Student: A tryptophan lies on the beta sheet of our target, the iron-sulfur cluster assembly protein CyaY from Azotobacter vinelandii. What suits an antibody Fv to that surface?

The target is: MSLTEARFHELIDDLQQNVEDVFEDSDLDVDLENSAGVLSVRFENGSQLILSRQEPLRQLWLAARSGGFHFDYDEAGGRWICDASGDSLGELLARVTLEQIGEELEFPEL

The starting Fv is: VH: QVTLVESGGGVVQPGRSLRLSCAFSGFSLSTTGVGVGWIRQAPGKGLEWVAHIYWEDDKYYNPALKSRFTISRDNSKNTLYLQMNSLRAEDTAVYFCARIYYGSDFLFDYWGQGTTVTVSS VL: DIQMTQSPSFLSASVGDRVSITCKASQDIKRYVAWYQQKPGKAPKLLIYYASYLQSGVPDRFSGSGSGTDFTLTISSLQPEDFATYYCQQYYSYPWTFGQGTKLEIK

In silico complex, binder last:
Amino acid sequence: MSLTEARFHELIDDLQQNVEDVFEDSDLDVDLENSAGVLSVRFENGSQLILSRQEPLRQLWLAARSGGFHFDYDEAGGRWICDASGDSLGELLARVTLEQIGEELEFPEL
Amino acid sequence: QVTLVESGGGVVQPGRSLRLSCAFSGFSLSTTGVGVGWIRQAPGKGLEWVAHIYWEDDKYYNPALKSRFTISRDNSKNTLYLQMNSLRAEDTAVYFCARIYYGSDFLFDYWGQGTTVTVSS
Amino acid sequence: DIQMTQSPSFLSASVGDRVSITCKASQDIKRYVAWYQQKPGKAPKLLIYYASYLQSGVPDRFSGSGSGTDFTLTISSLQPEDFATYYCQQYYSYPWTFGQGTKLEIK
């Protein structure tokens, strides 16, 4: 069953807030910008993560140093799942953050 | 305005080397989510991916070419290079430089006009 | 390596016609397909990415569909400027590979 437009945006807003909270609660000096539904995380070393919503497909898209990742929401598990790898968004965010800045962060189940 | 301009093509004998350059403007390789790469097209044939490089210097090559071709860049000059060694007749092609952009799902959204490499004895 | 096979190799159609070009992947590539247009003597131009997303600046008469192994590019009402060669590309795994191309000629 596909998500309604309203439900999709609610879920994306929630995940973006959770991601912002993880970075804000960290000791890291990052620049967080959420504009037009796109969350940008800029690290002190100049590298960046970009989380955007793709409404027609009901997907979250993550752009990281290692590439682009596409996530579908798994209603049963309550998580965003990468369509290519099966990794959760939380797993992938932890991995790309470690790759880009060398920091181990814990993300909630996303 | 994004532009890419290739140069360095020409006629060379088999076994020789050639270095292609791509001067680009309207973007910087220091920008997250950006890359540049090379795609070639032999006369009357289709497209073949050669190599590309991302903004943090991560490089990816067509494995059939990796032993002979090296991609590199100079960010201060907004220039991408392709060093081609031990050239063969099958390397004869137009070589395009193209930008990779995250907003187009890391695909080639802007292309140069290409430079022609001819390998013949 | 993932092979991309296009059909037909050659297509002739009239202005105003609806045309479709298909591309078949040698394995499941999810939605990781792009479509490019190349006019004679010119560089390719990105039309479609992730199977169905229209690139900025591309007319909405172009559309893409499919997932898994079978993909289609459709032009809903052919215009004179649409005669070109069309290529699909997979970007599911390295090496990135293109289909052999489909040449579209307008009668």

Tutor: The structures and outcomes we discuss all come from computer prediction, with no experiment behind them. Numbering runs sequentially along each chain, and each candidate is compared with the best design so far, the template.

Student: What about heavy W55L with light R31Y/Y50N?

Tutor: The starting Fv has no reliable placement, so the original contacts are unknown. Predicted affinity probably decreases. The candidate is no easier to place, leaving the cause unclear.

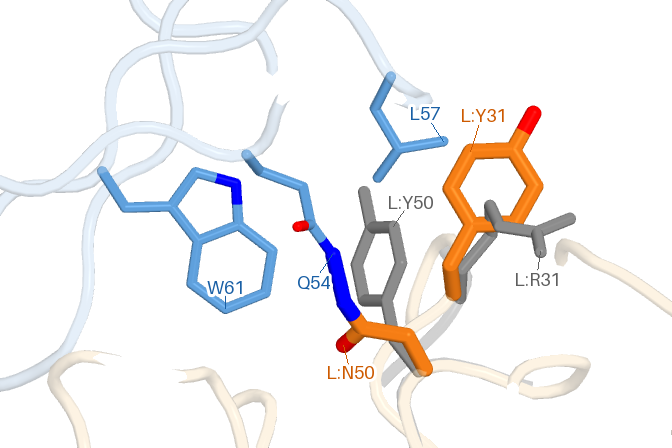
Light R31Y/Y50N near target Gln54, Leu57 and Trp61, with the old binder overlaid on the new pose, old side chains gray, new ones orange and target residues blue. These views use one predicted model apiece and draw its polar contacts as dashes; the discussion ignores those that don't recur across predictions.

Student: And heavy T32S/V34M/Y102W, also from the start?

Tutor: This is expected to enhance affinity and becomes the template. A defined pose appears: heavy Ser32 hydrogen-bonds to the target's Gly46 backbone and touches Gln48, while heavy Trp102 rests on target Ile50 and Ala63. Heavy Met34 makes no lasting contact. The indole plausibly covers a hydrophobic patch, though no substitution is isolated.

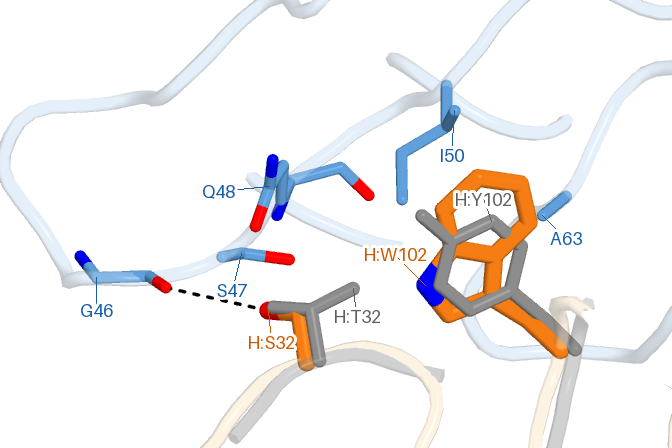
Heavy T32S/Y102W beside target Gly46, Gln48, Ile50 and Ala63.

Student: How does heavy W55E with light Y32T fare?

Tutor: Heavy Trp55 lies against target Arg65. Light Tyr32 hydrogen-bonds to target His70 and Asp83, packing against both and Ala84. The pair is predicted to destabilize the complex, and the pose becomes uncertain. Either missing ring could be responsible.

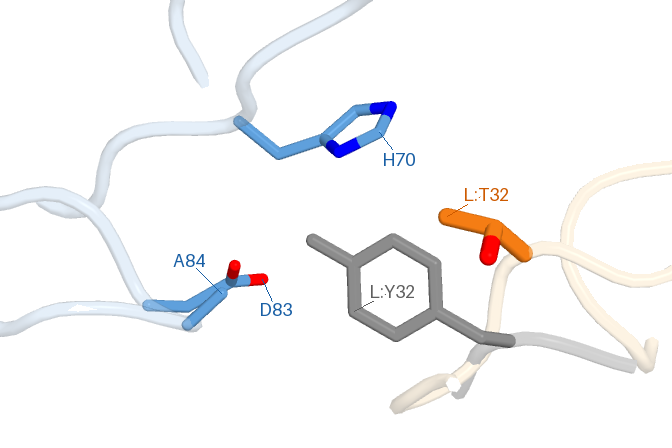
Light Y32T with target His70, Asp83 and Ala84.

Student: What of heavy D105S with light Y32N/Y53V?

Tutor: Besides light Tyr32, this replaces heavy Asp105, which touches target Trp61 and hydrogen-bonds to His70, and light Tyr53, which meets target Gln54, Leu57 and Trp61. It is a predicted loss, with no dependable pose. The shorter side chains may fail to reach those partners.

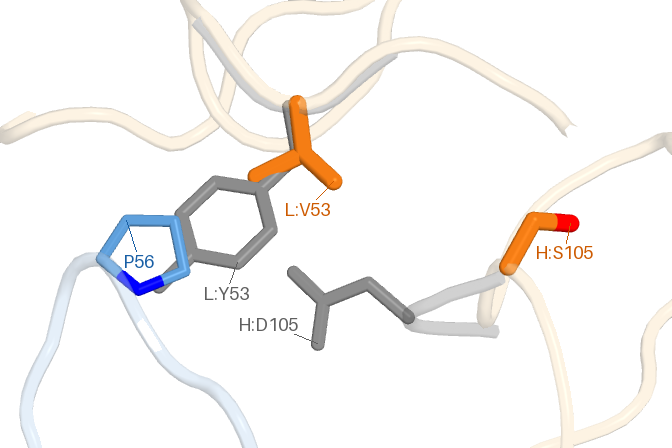
Light Y53V and heavy D105S near target Pro56, with the old binder overlaid on the new pose.

Student: And heavy G33A/M34V/S104N?

Tutor: None of the replaced residues touches the target consistently. Predicted affinity increases greatly, and all three substitutions carry forward. Heavy Ala33 just grazes target Gln48 and Ile50, and the others make no steady contact. That hardly explains the gain, though replacing glycine might steady the loop.

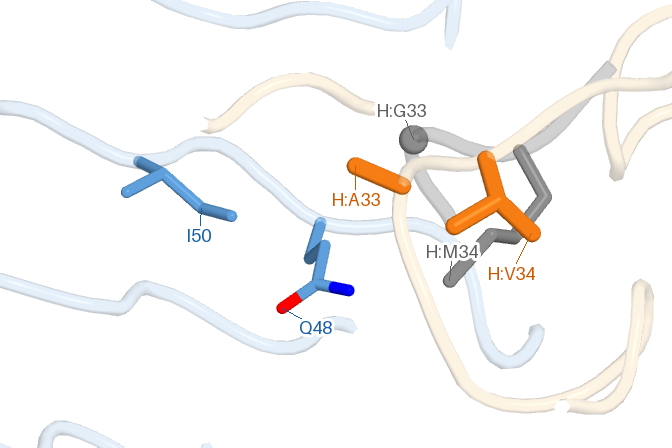
Heavy G33A/M34V near target Gln48 and Ile50.

Student: What happens with heavy Y101T/G103M and light Y94T?

Tutor: These positions also lack regular target partners. Predicted affinity is essentially unchanged, so the template stays. The new side chains find no partners either, which may explain the tolerance.

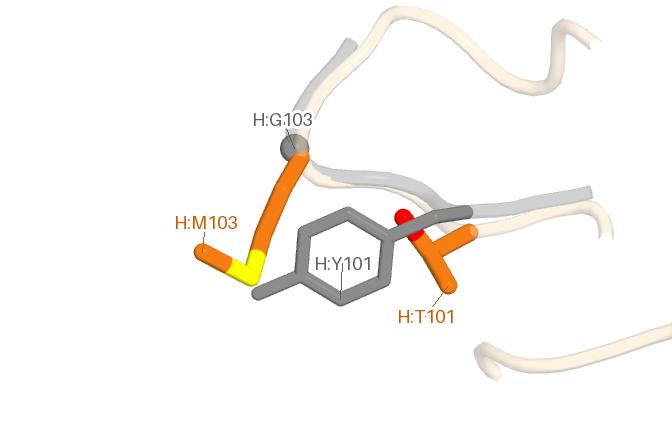
Heavy Y101T/G103M, with no target residue close enough to draw.

Student: What does heavy F106D do?

Tutor: Heavy Phe106 lies over target Ala63, Gly67 and Gly68. The substitution is predicted to diminish binding sharply. The aspartate hydrogen-bonds to the target's Gly68 backbone, but the pose shifts, and heavy Asp58 loses its salt bridge to target Arg65. Alanine and glycines offer a flat surface that probably suits a ring much better than a charge, which is costly to bury.

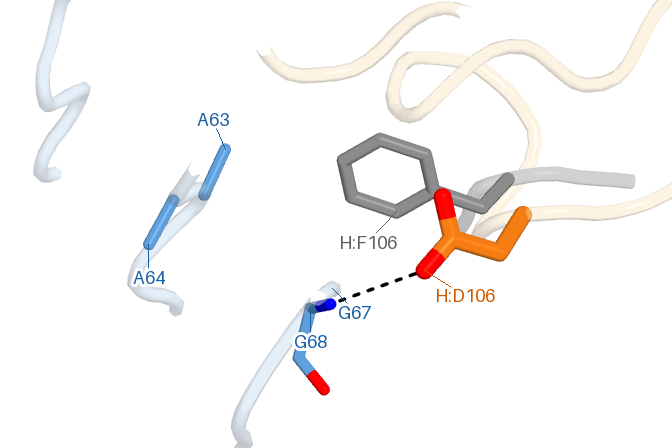
Heavy F106D against target Ala63, Ala64, Gly67 and Gly68.

Student: How about heavy G103S with light Y53W/Y94T?

Tutor: Of these, only light Tyr53 engages the target, at Gln54, Pro56, Leu57 and Trp61. The result is a large predicted loss, without a trustworthy pose. Since the other positions tolerate change in an earlier candidate, the likeliest explanation is that tryptophan is too bulky here.

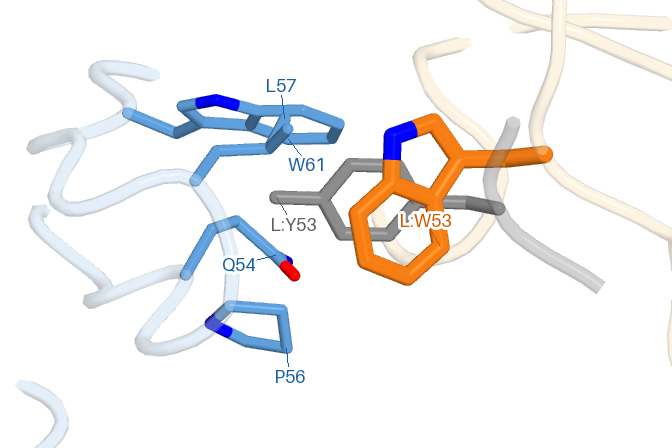
Light Y53W among target Gln54, Pro56, Leu57 and Trp61.

Student: And heavy Y101T/G103Q?

Tutor: Neither original residue holds a target contact. Predicted affinity increases slightly, making this the template. The new residues also stay clear, while heavy Ser32 picks up packing against target Gln48, so the effect may be indirect.

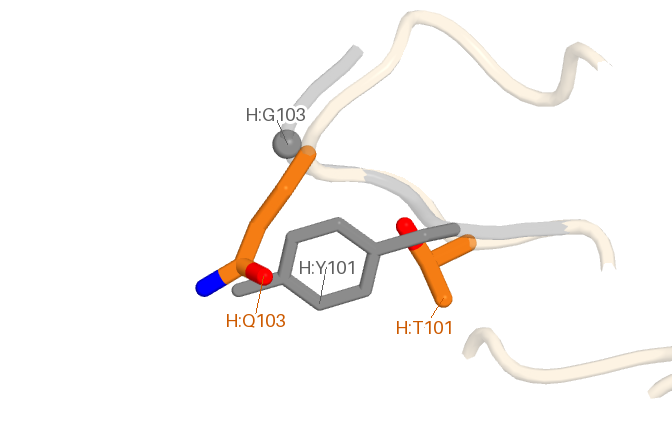
Heavy Y101T/G103Q, with no target residue within drawing range.

Student: What comes of heavy T31D/Y110V with light Y94T?

Tutor: All three start without steady contacts. Predicted binding stays about level, and the template stands. Heavy Asp31 hydrogen-bonds to target Gln48 as heavy Ser32 loses its packing there, perhaps an even trade.

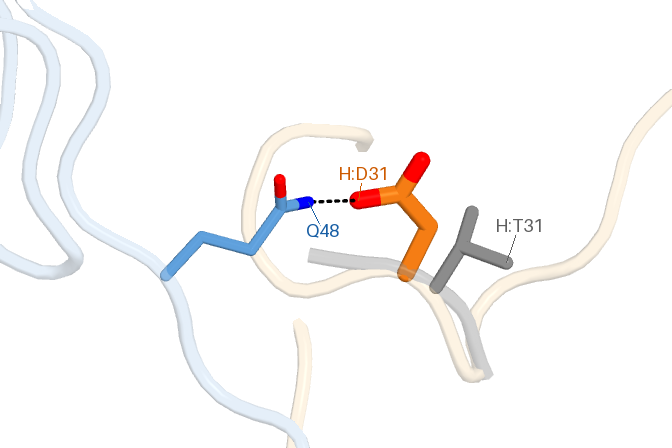
Heavy T31D beside target Gln48.

Student: And heavy D57G with light Y94T?

Tutor: Neither position has a consistent target partner. This is expected to reduce affinity. The replacements make no contacts of note, but nearby heavy Trp55 leaves target Ser47, and heavy Glu56 meets target Ser47 and Arg65. Light Y94T appears in neutral candidates, so suspicion falls on the glycine, which may loosen its loop.

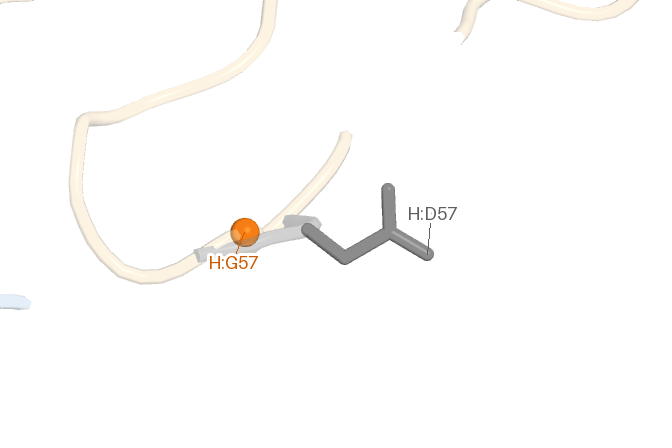
Heavy D57G, with no target residue near enough to show.

Student: What about heavy S32N/H52L with light Y94T?

Tutor: Only heavy Ser32 touches the target, through Gln48 and the Gly46 backbone. There is no appreciable predicted change. Heavy Asn32 bonds to the target's Gln48 backbone and meets Ser47 and Arg65. Meanwhile heavy Trp55 and Trp102 lose target Ala64 and Ala63, respectively, possibly cancelling any benefit. The template is retained.

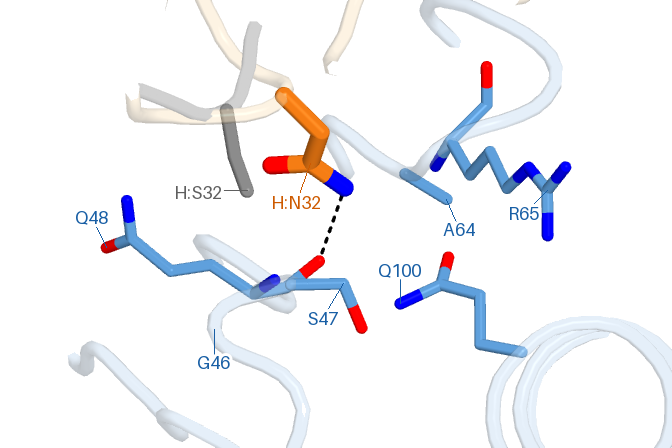
Heavy S32N near target Gly46, Ser47, Gln48 and Arg65.

Student: How does heavy W55Y with light Y32K/Y53H compare?

Tutor: Heavy Trp55 contacts target Ser47, Ala64 and Arg65. Light Tyr32 bonds to target His70 and Asp83, and light Tyr53 covers target Gln54, Leu57 and Trp61. Predicted affinity decreases. Heavy Tyr55 and light His53 hydrogen-bond to target Ser47 and Gln54, respectively, but the histidine gives up the packing. Light Lys32 still touches target His70 but makes neither hydrogen bond. These light chain losses probably outweigh the new bonds.

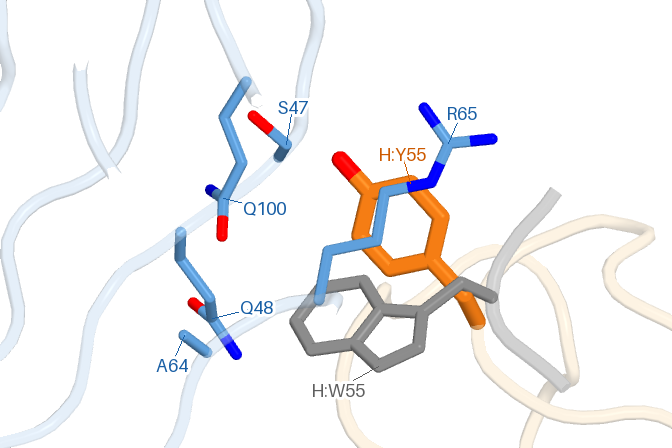
Heavy W55Y near target Ser47, Ala64 and Arg65.

Student: And heavy A33V/W55Y/T101E with light Y53F/Y94T?

Tutor: Heavy Trp55 and light Tyr53 start with the contacts just described, and the rest have no steady ones. The combination is predicted to stabilize the complex and becomes the template. Heavy Val33 reaches target Ile50 and Ala63, heavy Tyr55 bonds to the target's Asn45 backbone, and light Phe53 keeps the tyrosine's packing. Heavy Glu101 and light Thr94 stay clear. Fuller hydrophobic coverage by valine is a plausible reason, but the five substitutions cannot be separated.

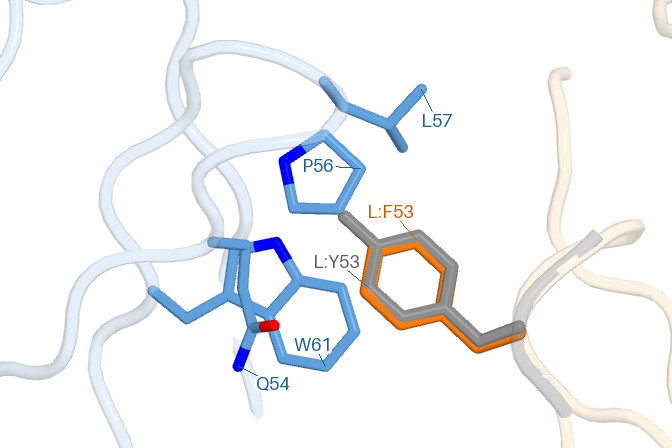
Light Y53F with target Gln54, Pro56, Leu57 and Trp61.

Student: What about heavy W102T/F106S?

Tutor: Heavy Trp102 covers target Ile50 and Ala63, and heavy Phe106 covers target Ala63, Gly67 and Gly68. This is expected to reduce affinity severely. Heavy Thr102 touches target Ala63 and Gly67 but misses Ile50, and heavy Ser106 has no stable contact. Small polar side chains apparently leave this patch poorly covered.

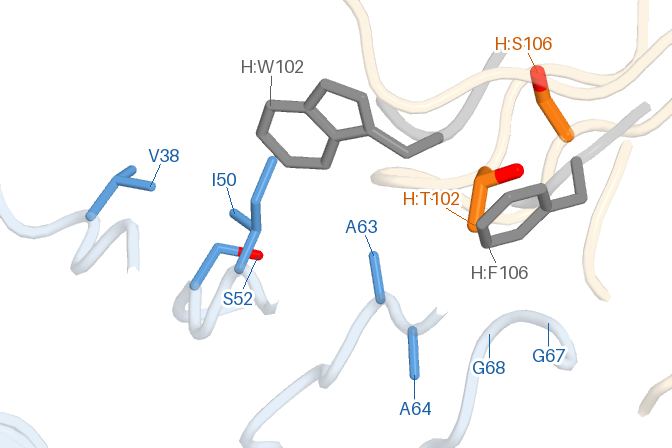
Heavy W102T/F106S over target Ile50, Ala63, Gly67 and Gly68.

Student: Which design is best overall?

Tutor: The one carrying heavy T32S/G33V/W55Y/Y101E/Y102W/G103Q/S104N and light Y53F/Y94T. It shows a large predicted gain over the start and a confidently modelled interface.

Its sequence is: VH: QVTLVESGGGVVQPGRSLRLSCAFSGFSLSTSVVGVGWIRQAPGKGLEWVAHIYYEDDKYYNPALKSRFTISRDNSKNTLYLQMNSLRAEDTAVYFCARIEWQNDFLFDYWGQGTTVTVSS VL: DIQMTQSPSFLSASVGDRVSITCKASQDIKRYVAWYQQKPGKAPKLLIYYASFLQSGVPDRFSGSGSGTDFTLTISSLQPEDFATYYCQQYYSTPWTFGQGTKLEIK

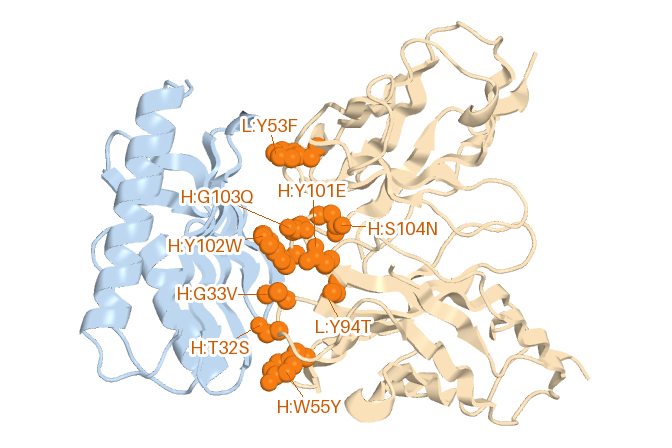
The whole final complex, with the target pale blue, the binder pale orange and side chains that differ from the start as orange spheres.

Student: So what does this target want from a binder?

Tutor: The predictions favor nonpolar cover for the sheet: heavy Val33 and Trp102 over target Ile50 and Ala63, and heavy Phe106 over the nearby glycines. Of these, only Phe106 is tested alone. Around target Trp61 and Leu57 they favor light chain rings, namely Tyr49, Tyr50, and phenylalanine or tyrosine at 53.

Polar partners complete the modelled interface. Light Tyr32 bonds to target His70 and Asp83, heavy Asp105 to target His70, and heavy Ser32 and Tyr55 to the target backbone, while heavy Asp58 pairs with target Arg65.

The predictions argue against aspartate at heavy 106 and, less directly, against glycine at heavy 57, tryptophan at light 53, and trading the contacting aromatic rings for small or charged side chains, even when a new hydrogen bond results.